# Varying an antibody against a TRAM domain-containing protein

A lone phenylalanine stood out among the aspartates and glutamates of the site studied here, on a TRAM domain-containing protein from Halobacteriales. The binder was an antibody Fv. All structures and binding outcomes below were computed, not measured.

Target sequence: MTTEDTIEGKVVKIISSKEIVINKGEDDGIEEDMEFIVFEIGDVIEDPDTGEALGNVEHVKARVKPKHIQNEITIMRSAEITTKKTGIYGITNAGETKKVTKSIADRPEDEVDDKVKEGDLVRQKL

Starting Fv: VH: QVQLVQSGAEVKKPGSSVKVSCKASGGIFRNYLISWVRQAPGQGLEWMGGIRVRSGRTNYAQKFQGRVTITADESTSTAYMELSSLRSEDTAVYYCARRMRSGFDNNGGLGVWGQGTLVTVSS VL: AIRMTQSPSSVSASVGDRVTITCRASQGNSNRVAWYQQKPGRAPKLLISTVSNLQSGVPSRFSGGGSGRGFTLTISSLQLEDFATYYCQQLHGGIRTFGQGTKVEIK

Predicted complex (target, then binder):
Amino acid sequence: MTTEDTIEGKVVKIISSKEIVINKGEDDGIEEDMEFIVFEIGDVIEDPDTGEALGNVEHVKARVKPKHIQNEITIMRSAEITTKKTGIYGITNAGETKKVTKSIADRPEDEVDDKVKEGDLVRQKL
Amino acid sequence: QVQLVQSGAEVKKPGSSVKVSCKASGGIFRNYLISWVRQAPGQGLEWMGGIRVRSGRTNYAQKFQGRVTITADESTSTAYMELSSLRSEDTAVYYCARRMRSGFDNNGGLGVWGQGTLVTVSS
Amino acid sequence: AIRMTQSPSSVSASVGDRVTITCRASQGNSNRVAWYQQKPGRAPKLLISTVSNLQSGVPSRFSGGGSGRGFTLTISSLQLEDFATYYCQQLHGGIRTFGQGTKVEIK
């Protein structure tokens, strides 16, 4: 699927920790069964050998779906499956198993702001 | 490139119906928002209605409500506009056009147009 | 239903002139306003969306502006290829409404 055929937008208001408003609505083709990512553009990634720009890292902050579609805006809510608390490796509080991934590189976690903010980008998934 | 190719010109009698086709290529048809716009000779552009292909939902201009039916067939990537109870004042070029959907701030105008279909209504 | 009143209905101008076309909506609150260029026998061409967003491939001498109910298309220095009819169009509540058009003619 090309980006030319998907809906793109921006976060224009944070209503609460659970709800945001985006600048696209029914007039833009938003439908209740759609899903979106909320992200910001990160560093340009270059080929280490040639210096050629390969693209930007996209820092995905949330997955959201429409809660209330208006003509020009949509109130969005989390589409993310509730994260279960993970106990000791391989065991969960609800009997579900959540995979635990190992770090593959050293990077300070505090360099990435995971909170959704006004101006963050939104793109239709699938 | 996205393209819209319309069916050929038609001559119709008053009281009959016309169904104009609009075949799309070069994109993902189910994601299209398609409008139908007509232009009578020497006159301006007049929006008739539109369809969201994904859901099949339509909106029609009040002037045409009850006479126009807009449909889409995903299997052939083709949209249709049918106008019934034709009158001489329905003589016009009929365009299909696709709404632009990409762009974080771009809320889209009608960026891709068919070549137009002349419909002539005369006895 | 929204009405879009476009003025002037025609303008006679020379190459190099600044041309401004206005469009007034009967209802405010929508910035989903587009401008189109149409030459005789051709389909319309989208120039500007969202009041002021210039479409790819459209020369920078075209600009859009306005807010509320009043919108403008400006051609800063008219060229030969710009002699055409121009239409504004607003999208509101799933309904698109065109202005009646402005013909830009060679003086």
């Amino acid at each position: 699927m090309t980006t030319e055929d998907t809906i793109e937008g921006k976060v224009v208001k944070i209503i609460s920790s659970k709800e945001i408003v985006i600048n696209k609505g029914e007039d833009d083709g938003i439908e209740e069964d759609m899903e979106f990512i909320v992200f910001e553009i990160g560093d340009v990634i270059e080929d280490p050998d040639t210096g050629e720009a390969l693209g930007n890292v996209e820092h995905v902050k949330a997955r959201v779906k429409p809660k209330h579609i208006q003509n020009e805006i949509t109130i969005m809510r989390s589409a993310e499956i509730t994260t279960k608390k993970t106990g000791i490796y391989g065991i969960t509080n609800a009997g579900e198993t959540k995979k635990v991934t190992k770090s593959i590189a050293d990077r300070p976690e505090d360099e990435v702001d995971d909170k959704v903010k006004e101006g963050d980008l939104v793109r239709q998934k699938l | 490139q996205v393209q819209l190719v319309q069916s050929g010109a038609e001559v119709k009698k008053p009281g009959s119906s016309v169904k104009v086709s609009c075949k799309a290529s070069g994109g993902i048809f189910r994601n299209y928002l398609i409008s139908w716009v007509r232009q009578a000779p020497g006159q301006g552009l007049e929006w008739m209605g539109g369809i969201r292909v994904r859901s099949g939902r339509t909106n029609y201009a009040q002037k045409f409500q009850g006479r126009v039916t807009i449909t889409a067939d995903e299997s052939t990537s083709t949209a249709y506009m049918e106008l019934s109870s034709l009158r001489s004042e329905d003589t016009a070029v009929y365009y299909c056009a696709r709404r632009m959907r990409s762009g974080f701030d771009n809320n889209g105008g009608l960026g891709v147009w068919g070549q137009g279909t002349l419909v002539t209504v005369s006895s | 239903a929204i009405r879009m009143t476009q003025s002037p209905s025609s303008v006679s101008a020379s190459v190099g002139d600044r041309v401004t076309i206005t469009c007034r909506a009967s209802q405010g609150n929508s910035n989903r306003v587009a401008w189109y260029q149409q030459k005789p026998g051709r389909a319309p061409k989208l120039l500007i969306s969202t009041v002021s967003n210039l479409q790819s491939g459209v020369p920078s001498r075209f600009s859009g502006g306005g807010s509320g109910r009043g919108f403008t298309l400006t051609i800063s220095s008219l060229q030969l290829e710009d002699f055409a009819t121009y239409y504004c169009q607003q999208l509101h509540g799933g309904i698109r409404t065109f202005g009646q058009g402005t013909k830009v003619e060679i003086k």

Antibody residues carry H: or L: for the heavy or light chain, and target residues have no prefix. Numbering is sequential along each chain.

At the start, H:F104 in CDR-H3 lay against that phenylalanine, F39, along with E8, G9, K10 and L121. Arginines from both chains paired with acidic residues around the site. Each step altered the reference, meaning the best design so far.

## Step 1

Changing R to H at position H:52, R to T at H:101 and G to K at L:93 made predicted binding stronger. H:H52 gave up a salt bridge to E26, which H:R57 took over. H:T101, like the arginine before it, only grazed the target. L:K93 kept a backbone hydrogen bond to D27 and added contact with N71, so the design may have gained surface while leaving E26 paired. It became the reference.

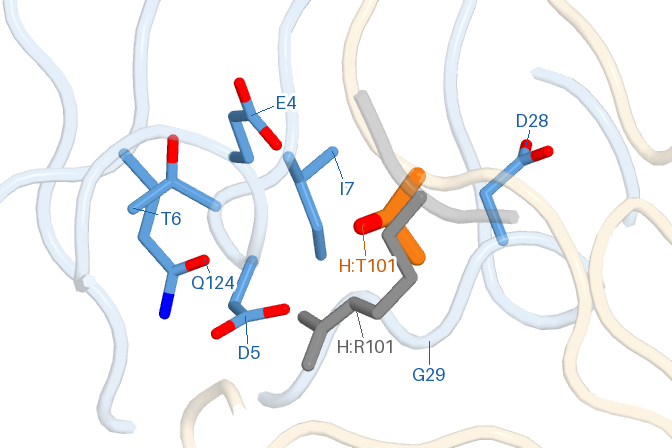
R to T at H:101 near E4, D5, T6 and I7, with the old side chain gray, the new one orange and target residues blue. Here and below, any dashes link polar atoms that lie close in one sampled model; the description keeps to bonds found in a majority of the models.

## Step 2

With H to R at position H:52, N to S at H:107 and K to G at L:93, predicted affinity decreased sharply. H:R52 recovered its bridge to E26, but L:G93 lost N71 and the shorter H:S107 scarcely reached K24. Those losses may have outweighed the restored charge pair. The reference stayed.

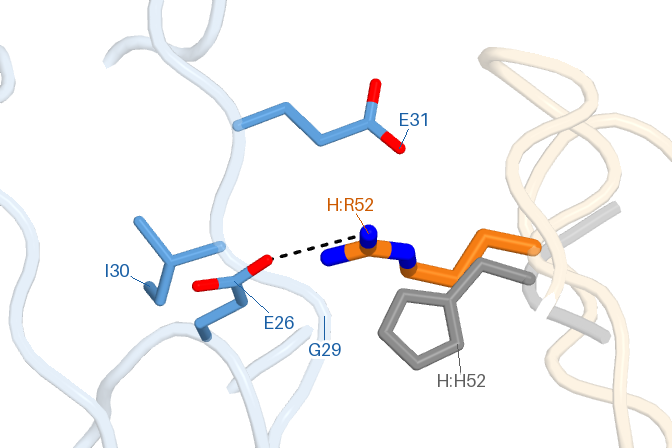
H to R at H:52, with E26, G29, I30 and E31.

## Step 3

The changes I to L at position H:28, R to S at H:54 and F to W at H:104 weakened the modelled interaction. H:L28 still held D5, and H:W104 kept the phenylalanine's contacts. The clearest loss was in CDR-H2, where serine could not replace the salt bridges from H:R54 to E31 and D33 or its contact with M34. That seemed the likeliest cause, and nothing was kept.

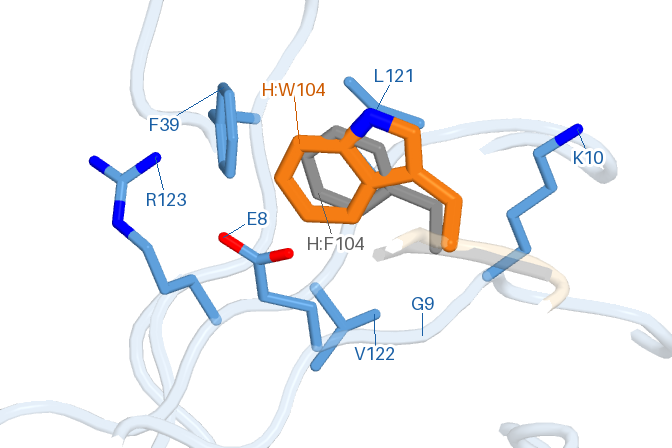
F to W at H:104, with E8, G9, K10, F39 and L121.

## Step 4

Combining I to L at position H:28, S to D at H:55 and D to N at H:105 made the Fv far less likely to bind, by the model. No reliable pose emerged. In the reference, which was retained, H:S55 hydrogen-bonded to E31 and H:D105 paired with K10. The changes plausibly put like charges together at the first spot and removed an attraction at the second.

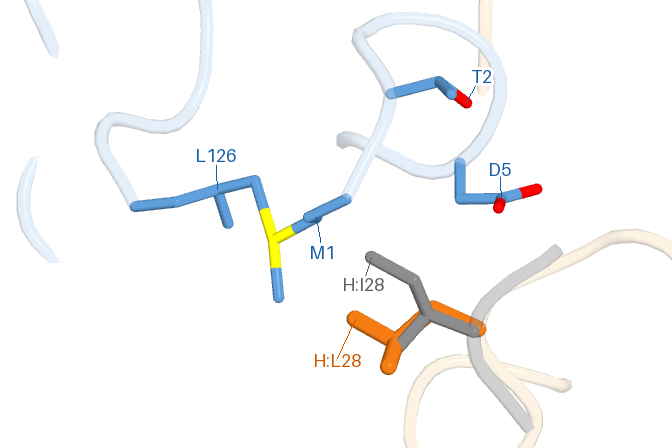
I to L at H:28, with M1, T2, D5 and L126.

## Step 5

Predicted affinity was about the same after R to L at position H:99, D to E at H:105 and G to K at L:94. H:L99 still touched D28 but lost the arginine's bonds to D27 and D28, while H:E105 preserved the bridge to K10. L:K94 traded a backbone hydrogen bond to D27 for a salt bridge to E26. Gains and losses may have cancelled, and the reference stood.

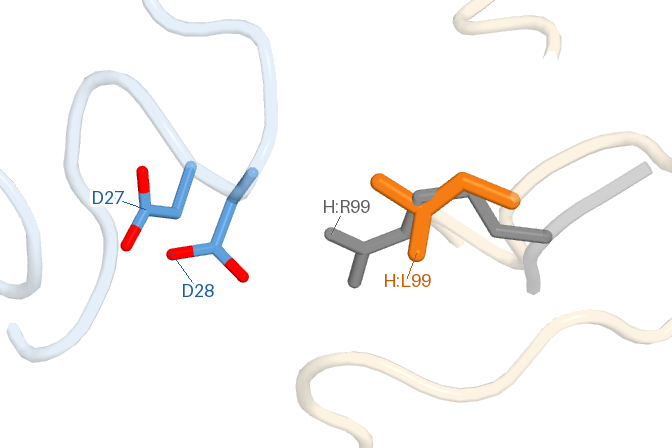
R to L at H:99, with D27 and D28.

## Step 6

After G to R at position H:27, R to F at H:57 and T to D at H:101, predicted binding was much weaker. The variant could not be placed with confidence and was dropped. Phenylalanine had no charge to continue the bridge from H:R57 to E26, and an aspartate at H:101 may have been repelled by nearby E4, D5 and E8.

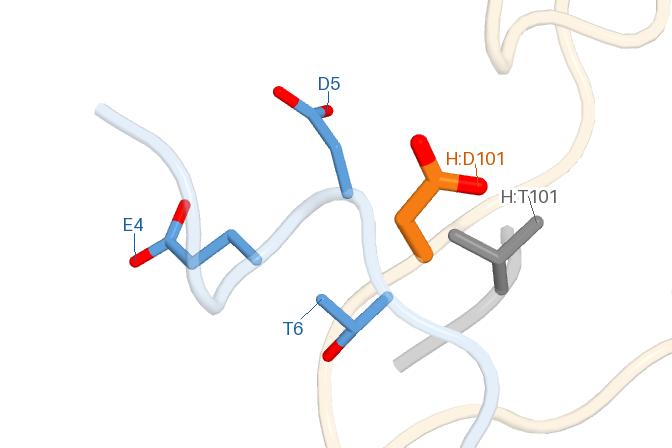
T to D at H:101 near E4, D5 and T6, with the variant laid onto the reference's pose.

## Step 7

Predicted affinity increased with R to Y at position H:99, T to R at H:101 and S to R at H:102, all in CDR-H3. H:Y99 replaced the salt bridge to D28 with a hydrogen bond, and H:R102 lay against E4 as the serine had. Where threonine had hardly made contact, H:R101 rested on I7 and hydrogen-bonded to the backbones of D5, E8 and D28.

Added positive charge probably suited this acidic stretch. Yet the starting design's arginine at H:101 had only brushed it, suggesting that its fit depended on its neighbours. All three changes entered the reference.

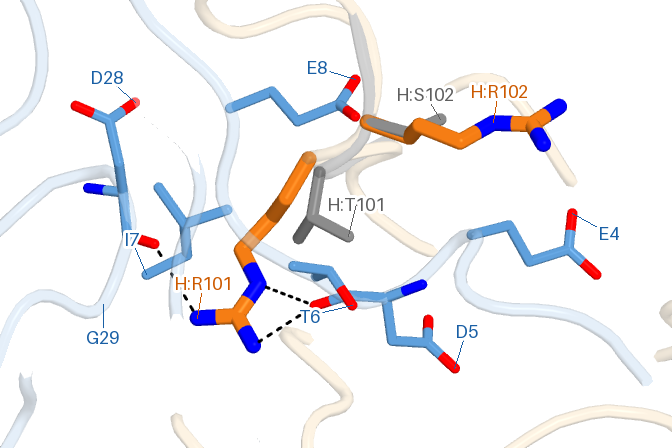
T to R at H:101 and S to R at H:102, with E4, D5, I7, E8 and D28.

## Step 8

Changing Y to F at position H:32, S to D at L:30 and L to Y at L:91 greatly weakened the modelled interaction. H:F32 lost a faint contact with D5. L:D30 lost the serine's hydrogen bond to E72, perhaps through repulsion, and L:Y91 engaged E72 instead of D27. Farther away, H:R101 lost bonds to D5 and E8, suggesting a shifted pose. The reference was unchanged.

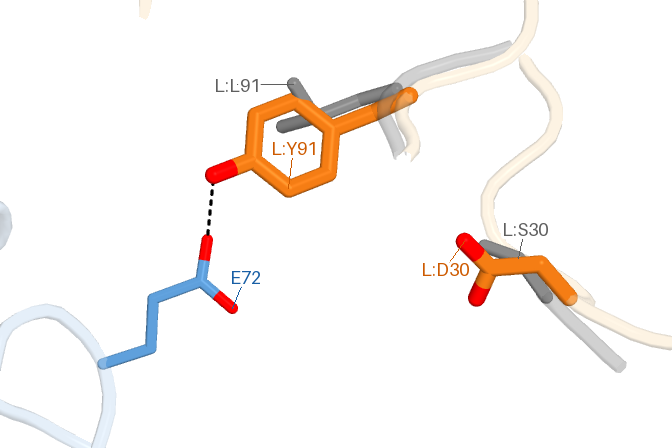
L to Y at L:91 and S to D at L:30 near E72, with the reference laid onto the new pose.

## Step 9

With G to I at position H:26, I to V at H:28 and L to F at L:91, the Fv was more likely to bind, by the model. H:I26 made no lasting contact, H:V28 exchanged a backbone bond to D5 for contact with E4, and L:F91 stayed on D27. Elsewhere, H:H52 settled against D27 and H:R57 against E26. These modest rearrangements did not clearly explain the gain. The variant became the reference.

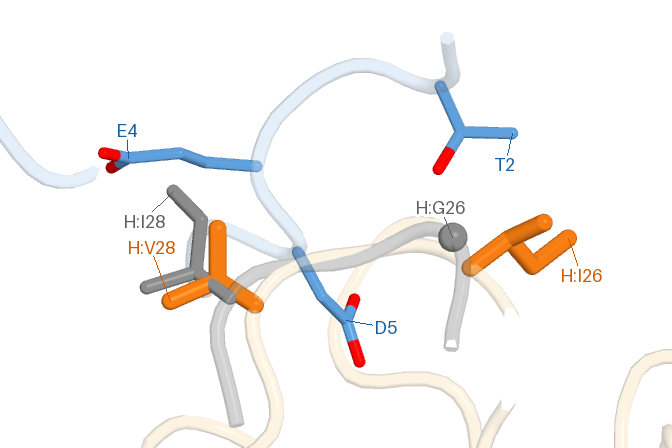
I to V at H:28 and G to I at H:26, with T2, E4 and D5.

## Step 10

The changes R to S at position H:101, G to S at H:103 and R to Y at L:32 brought a large decrease in predicted affinity. They left no dependable pose and were discarded. In the reference, H:R101 held D5, I7 and E8, while L:R32 bridged D28 and E72, so removing both charges was probably costly. A side chain at H:103 may also have crowded the backbone bonds to E8 and K24.

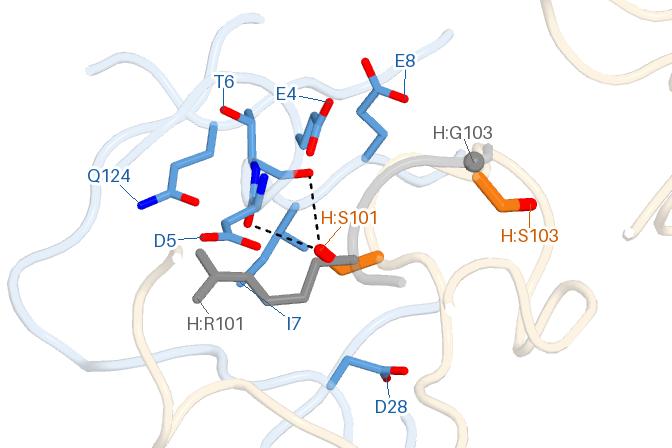
R to S at H:101 and G to S at H:103, with D5, T6, I7, E8 and D28.

## Step 11

Predicted binding was far weaker with F to Y at position H:104, N to Q at H:107 and R to Y at L:32. The pose was uncertain, and the reference stayed. Loss of the L:R32 salt bridges was again a suspect. However, a new hydroxyl near F39 and L121, or a longer side chain against K24, could also have interfered.

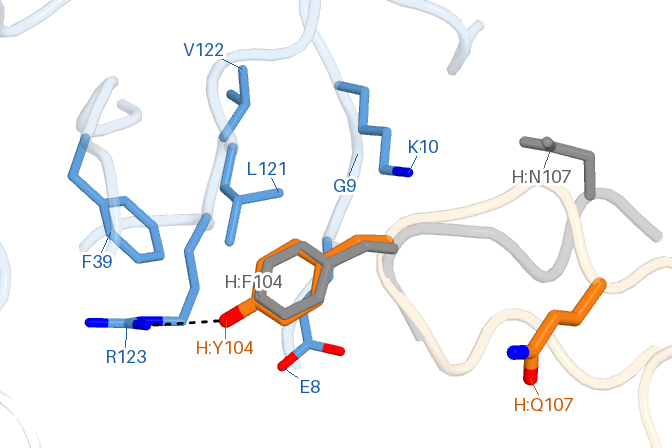
F to Y at H:104 and N to Q at H:107, with E8, K10, F39 and L121.

## Step 12

Changing I to A at position H:26, R to I at H:57 and D to E at H:105 made binding much less likely, by the model. The variant had no trustworthy pose and was set aside. H:I26 had lacked steady contacts, and H:E105 had kept its bridge in step 5. Suspicion therefore fell mainly on losing the pairing of H:R57 with E26.

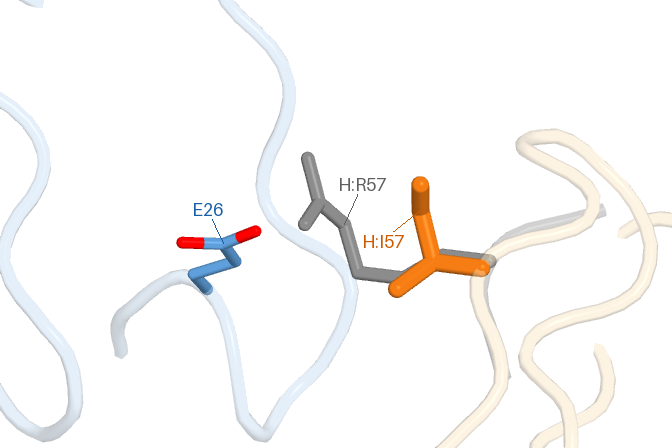
R to I at H:57 beside E26, with the variant laid onto the reference's pose.

## Step 13

The modelled interaction got much weaker after R to T at position H:98, Y to R at H:99 and F to I at H:104. H:T98 lost the salt bridge to D5, and H:I104 no longer reached E8 or F39. H:R99 paired with D28 but sat near the like-charged K24. Since earlier references had carried that arginine, the other two changes seemed likelier causes. None was carried forward.

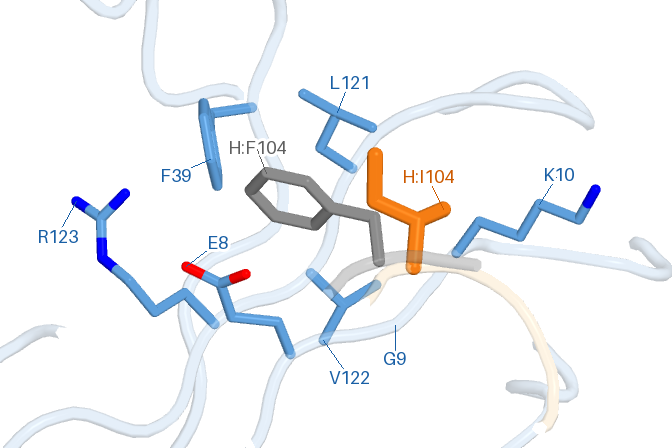
F to I at H:104, with E8, G9, K10, F39 and L121.

## Step 14

With V to A at position H:28, Y to M at H:99 and R to K at L:32, predicted affinity decreased steeply. H:A28 swapped contact with E4 for a backbone bond to D5, and H:M99 touched D28 without hydrogen-bonding to it. L:K32 kept the bridge to D28 but lost N23 and E72. Charge alone may not have sufficed there, as arginine's broad guanidinium group can reach more partners than lysine's amine. The reference held.

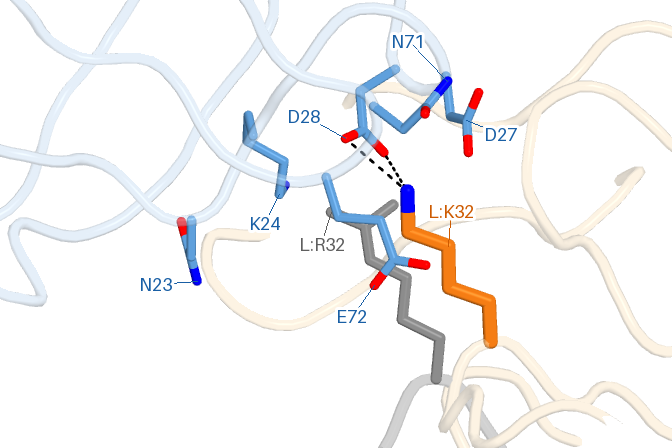
R to K at L:32, with N23, D28 and E72.

## The final design

The design from step 9 was the best overall, with far stronger predicted binding than the start and a confidently modelled interface. It differed from the start by H:I26, H:V28, H:H52, H:Y99, H:R102, L:F91 and L:K93.

Final Fv: VH: QVQLVQSGAEVKKPGSSVKVSCKASIGVFRNYLISWVRQAPGQGLEWMGGIHVRSGRTNYAQKFQGRVTITADESTSTAYMELSSLRSEDTAVYYCARYMRRGFDNNGGLGVWGQGTLVTVSS VL: AIRMTQSPSSVSASVGDRVTITCRASQGNSNRVAWYQQKPGRAPKLLISTVSNLQSGVPSRFSGGGSGRGFTLTISSLQLEDFATYYCQQFHKGIRTFGQGTKVEIK

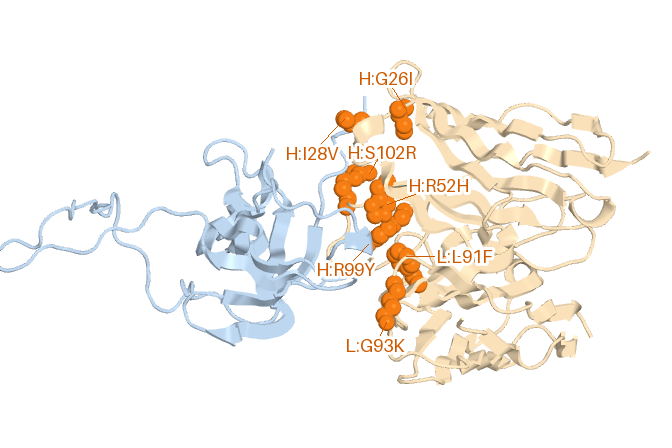
The final complex, with the target pale blue, the binder pale orange and side chains that differ from the start as orange spheres.

## What the predictions favored

Because changes came in groups, preferences at single positions remained inferences. The predictions favored phenylalanine at H:104 against F39 and L121, with arginines facing the acids: H:R54 at E31 and D33, H:R57 at E26, H:R98 at D5, and L:R32 between D28 and E72.

In CDR-H3, they favored H:Y99, H:R101 and H:R102 together, alongside glycine at H:103 and an acid at H:105 for K10. Around D27 and N71, the best design used histidine at H:52, a nonpolar ring at L:91 and lysine at L:93.

The predictions argued against combinations that placed acids at H:55, H:101 or L:30, removed the arginine at H:54, H:57 or H:98, or replaced H:F104. The same held for replacing L:R32, even with lysine.